# Changing a minibinder against a DUF1579 family protein

The starting design is a 65-residue minibinder with three helices, set against strands and loops of its target, a DUF1579 family protein from Xanthomonadales. All structures and effects here are computed rather than measured, and each effect reflects how a predictive model rates the interface.

Target sequence: MKTRCFAVLAVAMMAFASLAHGQGKPSAPPAAVPGQPGEQHRQLARLAGEWKVEQSLWLKPTEPPQVDAGTATFTMVLDGRHLQQDLHVHSKTPFHGIGYTGFDNVTGQYYTSWMDINFTGLLVLHGTYDPGSATYTFNGTMMESGATGAGTPVRQVMRVLGADHFVVDYFETRHGKEAQVIRLDYTRA

Starting binder: MEDIDLDELEEEVENMSYEEREEKARKLEQEFLEADENGDYDNPDGFYFSAESRRMIFAIIMKRQ

Co-folded model of the target and the binder:
Amino acid sequence: MKTRCFAVLAVAMMAFASLAHGQGKPSAPPAAVPGQPGEQHRQLARLAGEWKVEQSLWLKPTEPPQVDAGTATFTMVLDGRHLQQDLHVHSKTPFHGIGYTGFDNVTGQYYTSWMDINFTGLLVLHGTYDPGSATYTFNGTMMESGATGAGTPVRQVMRVLGADHFVVDYFETRHGKEAQVIRLDYTRA
Amino acid sequence: MEDIDLDELEEEVENMSYEEREEKARKLEQEFLEADENGDYDNPDGFYFSAESRRMIFAIIMKRQ
């Protein structure tokens, strides 16, 4: 074992060759440059464009949802690093929301964030993508008025059904029971 | 706690003053907090509103300034 003897001079230059003896260790793909957009960002960029939206809102989980039409514009911003959504729902009381979805090269996680005209906070969820089902799954917590604890658990599932169609389902958990609250059905305008 | 229909709510608050709307919103907030403490969400005859639904309801009551 001579790596220590000559490591002073060439440790970094021989790292790849000397590390090749790791039996059972998966070979790492080339490391992404942390600040540079990669495949996950290009994947999100495929959602860019103009979309028609059908929003379903469940006031009660056991009853039919209230259904309203809307529009959304998805834009890759900051030179392909983050996917922005600008959503309008044309309900009787109009709704406007803005969100960002991205992938952090350092943590290896997707994030999605949300702001709208019905609250002053910021919701941030983190998650993963399953290429087998073409599905993003995000989890996090939401703080509500009067809350004193960890907040309300939320789960957002985005299923990419084709180049011109995806669906987002949004769930809240109260007292240990999860219920669907929103569906957003996107079709390319 | 009463059931809420969004269309009926919009009609009810249409002619309310700001003060009346504010009082209604404060009373409803207390009803939601009481329901949360009592765990009434799983009662089949009970009252359930998600955080998103509550935000929509308050936006309707206050007619977002």

The binder's helix 3 and the loop before it supply most contacts, lying against the target's Leu57, Leu59, Phe119, Met142, Glu172 and Val181. Helix 1 reaches the target's Leu59 and Lys92, while helix 2 meets its Ser145, Arg174 and His175. Each trial changes the parent sequence, the best binder so far, and is compared with it.

## Trial 1: E29Y/S50A/A51P/I60V

E29Y/S50A/A51P/I60V scores far below the parent sequence. No reliable pose emerges. In the parent, Glu29 hydrogen-bonds to target Ser145, Ser50 rests on target Val181, and Ile60 on target Thr93. The backbone of Ala51, at the start of helix 3, bonds to target Glu172. Proline lacks an amide hydrogen and might disrupt that bond, but no change is isolated.

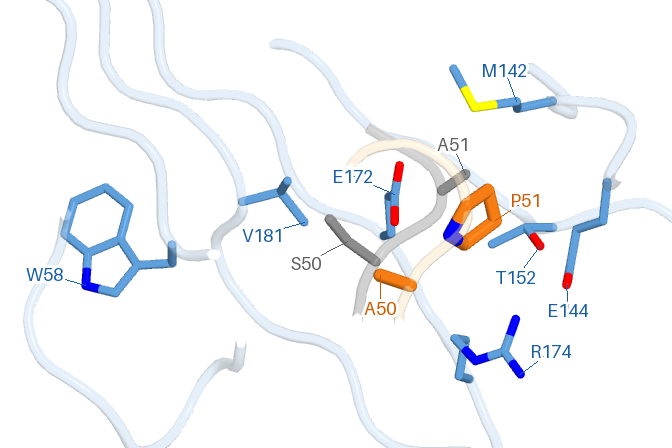
A51P and S50A near target Met142, Glu172 and Val181, with old side chains gray, new ones orange and target residues blue. Only one of the repeated predictions is pictured each time, with dashes for its possible hydrogen bonds; a bond that most other predictions lack is treated as absent in the text.

## Trial 2: R64G

R64G is predicted to be harmless but brings no gain. Arg64, in the binder's tail, touches target Ile117 and hydrogen-bonds to target Asn118 and the Pro94 backbone. Glycine keeps none of this, while binder Asp42 gains a salt bridge to target Lys177. The tail contacts appear dispensable.

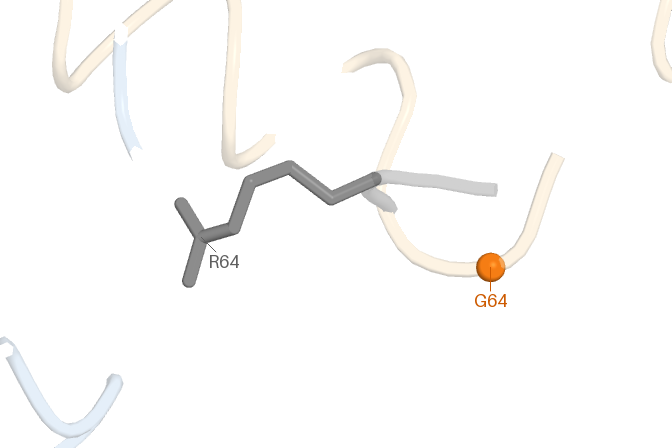
R64G, with the old binder laid onto the new pose and no target residue close enough to draw.

## Trial 3: R64Q

With R64Q, predicted affinity is about unchanged. Glutamine can form hydrogen bonds, yet finds no lasting partner here, again suggesting that the arginine contributes little. Arg64 stays for now.

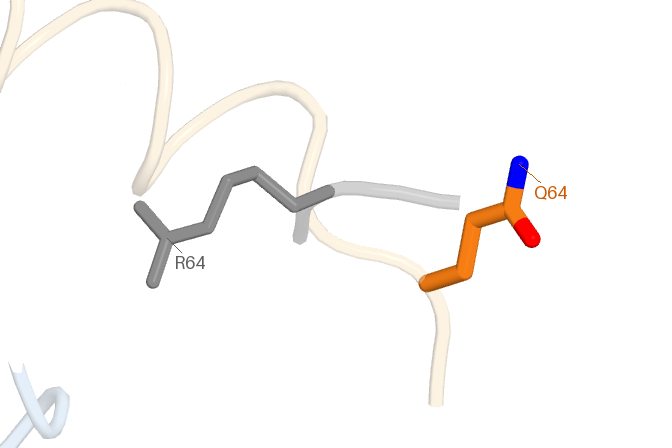
R64Q, with the old binder overlaid on the new pose and no target residue near enough to show.

## Trial 4: R54S

Predicted affinity decreases with R54S. Arg54, on helix 3, sits near the like charge of target Arg174, and serine makes no steady contact. Elsewhere, binder Phe49 leaves target Leu59 and the tail loses contacts. Removing an apparent repulsion does not pay, perhaps because the arginine helps maintain the pose.

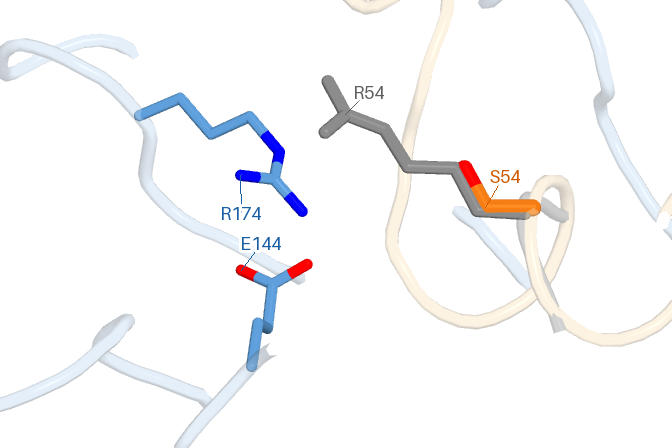
R54S beside target Glu144 and Arg174.

## Trial 5: E10S/S50D/I60Q/R64Y

E10S/S50D/I60Q/R64Y is far inferior by the score. The binder cannot be placed with confidence. The replaced residues normally meet the target's Lys92, Val181, Thr93 and Ile117, respectively. Aspartate at 50 would put a charge beside hydrophobic Val181, one possible cause among several.

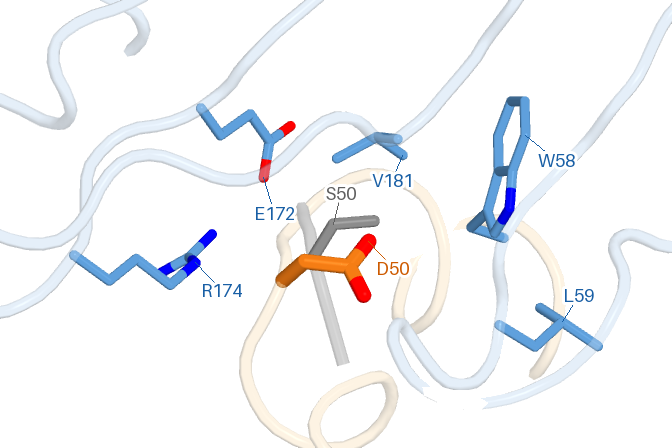
S50D among target Trp58, Leu59, Glu172, Arg174 and Val181.

## Trial 6: Y48P/F49H/A51L/R55F

Predicted affinity is much lower for Y48P/F49H/A51L/R55F. Its pose is too uncertain to interpret. In the parent, loop residues Tyr48 and Phe49 lie by target Leu59, while Ala51 and Arg55 share target Met142. Altering the loop and the adjoining helix together may disturb their fit.

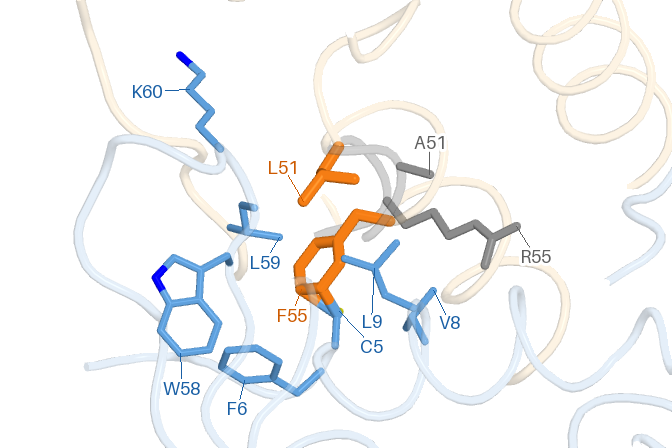
R55F and A51L, drawn with target residues including Phe6, Leu9, Trp58 and Leu59.

## Trial 7: D42E

D42E scores level with the parent sequence. Neither acid at this binder loop position holds a steady target contact, so the extra length seems to offer nothing. Elsewhere, binder Arg54 gains a salt bridge to target Glu144 as binder Asp36 loses one to target Arg174.

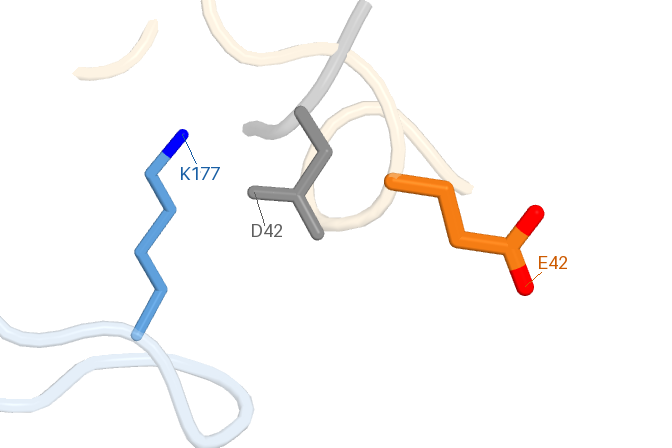
D42E near target Lys177.

## Trial 8: I60L

I60L is predicted to be helpful, and this variant becomes the parent sequence. On helix 3, leucine only grazes target Thr93, against which isoleucine packed, so local contact does not explain the gain. Binder Glu10 and Arg54 form salt bridges with target Lys92 and Glu144, respectively, and the binder's Pro44 backbone bonds to target Thr62. Leucine suits helices better than β-branched isoleucine and may help the binder settle.

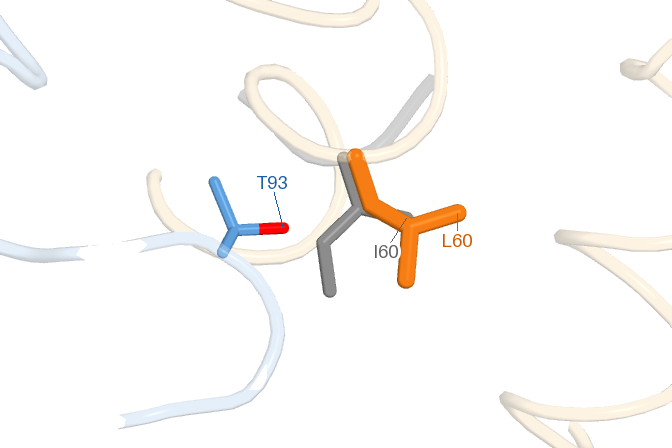
I60L next to target Thr93.

## Trial 9: E29Y/G46D/R55M/Q65W

Predicted affinity decreases sharply with E29Y/G46D/R55M/Q65W. Tyr29 still hydrogen-bonds to target Ser145, now at its backbone, and Met55 keeps target Phe119 while adding Met142. Asp46 and Trp65 lose the faint contacts of their predecessors, and binder Glu52 leaves target Val181. These modest shifts do not account for so large a loss.

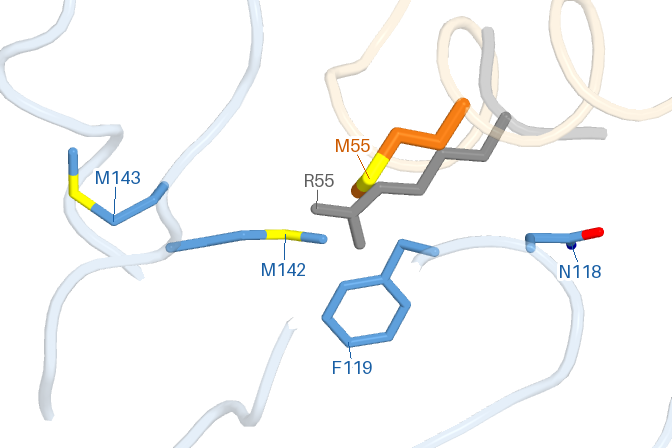
R55M near target Asn118, Phe119, Met142 and Met143.

## Trial 10: D36Q

D36Q leaves predicted affinity much as it was and is not kept. Asp36, on helix 2, has a salt bridge to target Arg174 and a backbone hydrogen bond to target His175. Neutral glutamine merely brushes target Ser145 and Arg174. The charge pair may add little, as is common when water competes for both partners.

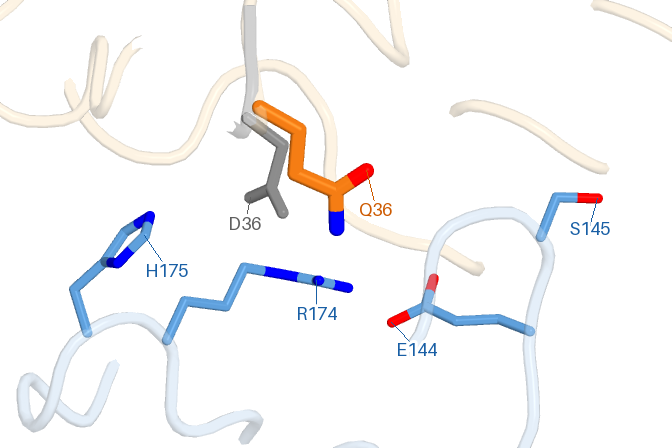
D36Q with target Glu144, Ser145, Arg174 and His175.

## Trial 11: E52S

E52S is predicted to be harmful. Glu52, early in helix 3, lies near the target's acidic Asp116 and Glu172, but also packs against its Val181 and Ile182. Serine removes the charge and makes only glancing contacts. Relieving repulsion seems insufficient when no firm interaction replaces the packing.

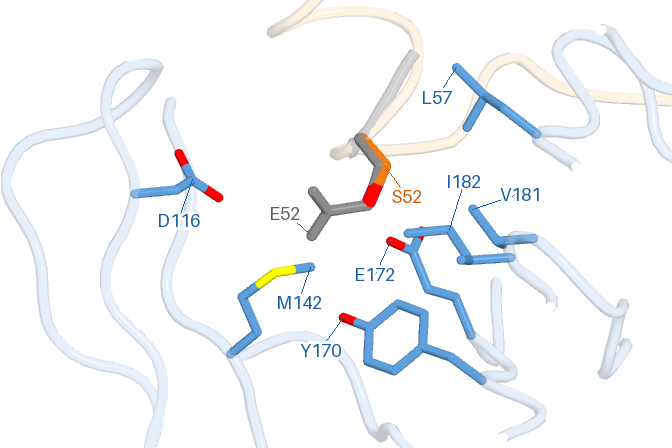
E52S among target Asp116, Tyr170, Glu172, Val181 and Ile182.

## Trial 12: A51G

A51G scores neither above nor below the parent sequence to any clear degree, so it is not adopted here. Glycine gives up alanine's contact with target Met142 but retains the backbone hydrogen bond to target Glu172. The methyl group appears optional.

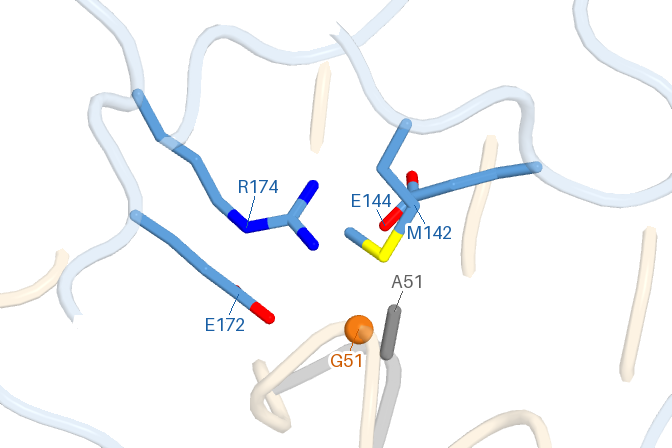
A51G near target Met142, Glu144, Glu172 and Arg174.

## Trial 13: E10Y/F49Q/S50L/R54D

By the score, E10Y/F49Q/S50L/R54D is greatly inferior. No dependable pose is found. The changes remove the binder charges paired with target Lys92 and Glu144, take an aromatic ring from target Leu59, and add bulk beside target Val181. Asp54 could also repel target Glu144, though the effects cannot be separated.

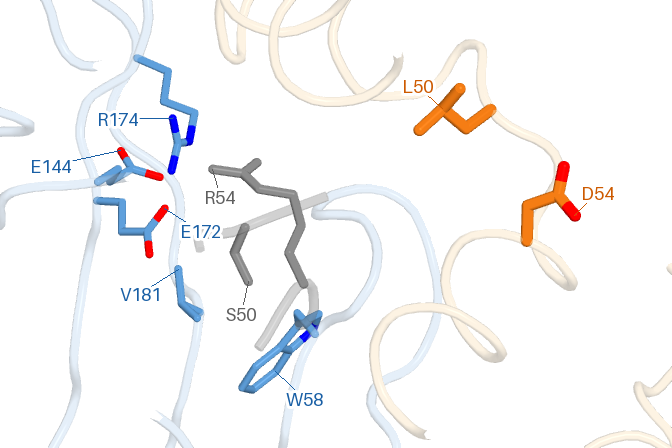
S50L and R54D, with the variant laid onto the earlier design's pose, near target Glu144, Arg174 and Val181.

## Trial 14: P44Y/Y48I/E52S/L60Y

P44Y/Y48I/E52S/L60Y scores below the parent sequence. In the binder loop, Tyr44 lacks proline's backbone bond to target Thr62, and Ile48 loses tyrosine's packing on target Pro61 and Arg174. Ser52 again makes only light contact. Tyr60 packs against target Thr93 and binder Phe47 gains contacts, without rescuing the design. E52S, unfavorable alone, plausibly contributes.

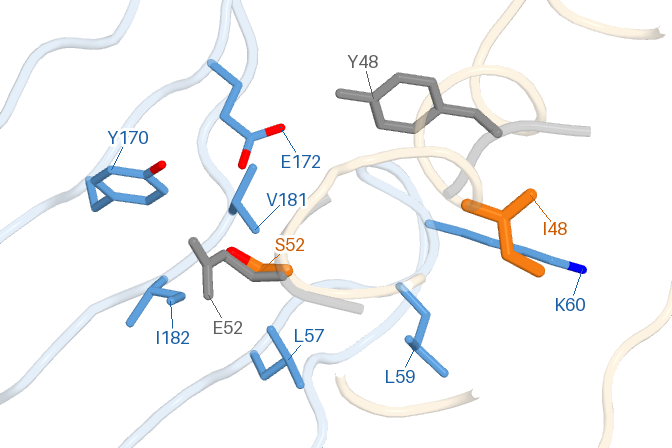
E52S and Y48I with target Leu59, Lys60, Glu172, Val181 and Ile182.

## Trial 15: S50I

Predicted affinity is far lower with S50I. Isoleucine keeps serine's contact with target Val181 and adds one with target Glu172, but binder Tyr48 loses its hold on target Pro61 and Arg174. Serine just before a helix often caps it, and a bulky, nonpolar replacement may distort this junction. Earlier variants with alanine, aspartate or leucine here also fared poorly, though all carried other changes.

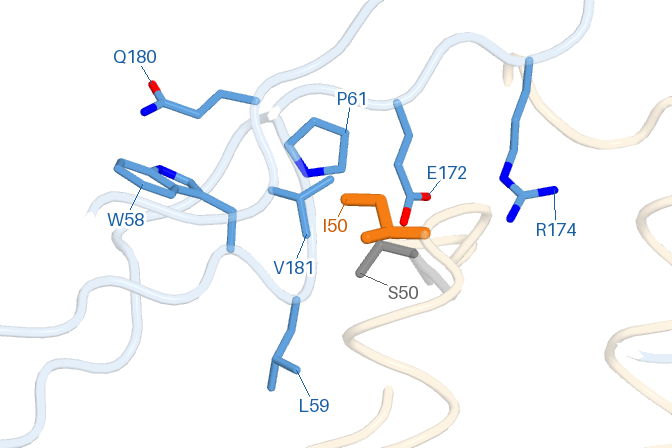
S50I among target Trp58, Leu59, Pro61, Glu172, Arg174 and Val181.

## Trial 16: A51G/E52T/A59S/R64G

A51G/E52T/A59S/R64G scores far above the parent sequence and replaces it. Gly51 keeps its backbone bond to target Glu172. Thr52 trades glutamate's packing and charge repulsion for backbone and side-chain hydrogen bonds to that same residue, which serine did not establish. Ser59 hydrogen-bonds to target Asn118, which alanine only skimmed, and Gly64 drops the tail contacts.

A51G and R64G each made little difference alone, which points toward E52T, A59S or a joint effect. None can be credited individually.

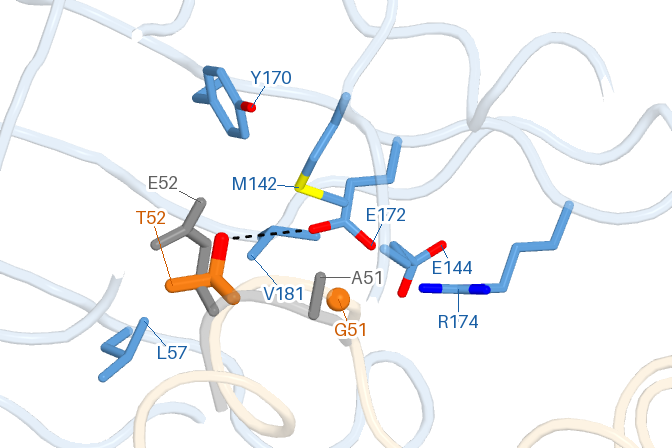
E52T and A51G near target Met142, Tyr170, Glu172 and Val181.

## The resulting design

The best design overall carries A51G/E52T/A59S/I60L/R64G. Its predicted affinity is much higher than that of the start, and its interface is modelled with confidence.

Final binder: MEDIDLDELEEEVENMSYEEREEKARKLEQEFLEADENGDYDNPDGFYFSGTSRRMIFSLIMKGQ

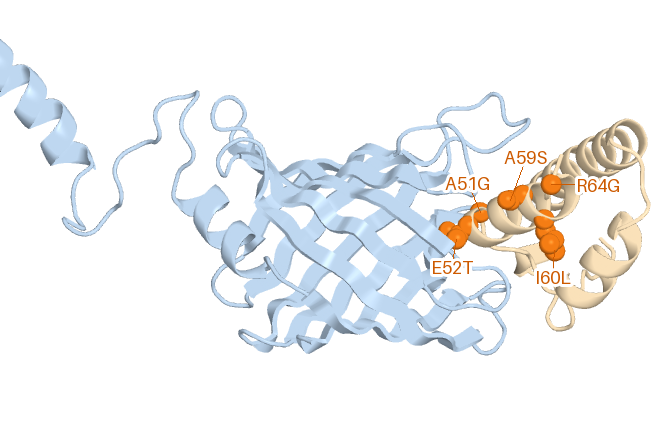
The whole final complex, with the target pale blue, the binder pale orange and side chains that differ from the start as orange spheres.

## What the predictions favor for this target

The interface centers on the entry to binder helix 3. The predictions favor serine at 50, bonding to the target backbone at Trp58 and Leu59, and a small residue at 51, whose backbone meets target Glu172. The best design pairs these with threonine at 52, also bonding to target Glu172, and serine at 59, reaching target Asn118.

Further along the helix, arginine is preferred to serine at 54, and leucine to isoleucine at 60. Binder Arg55 covers target Phe119 and Met142, Met56 covers target Leu57 and Leu59, and the aromatic loop at 47–49 lies along target Lys60 to Thr62. These contacts persist in the best design but are not tested singly. Binder positions 36, 42 and 64 tolerate the single changes tried.

The predictions argue against nonpolar bulk at 50, against serine at 52, and against removing a charge merely because a like charge sits nearby.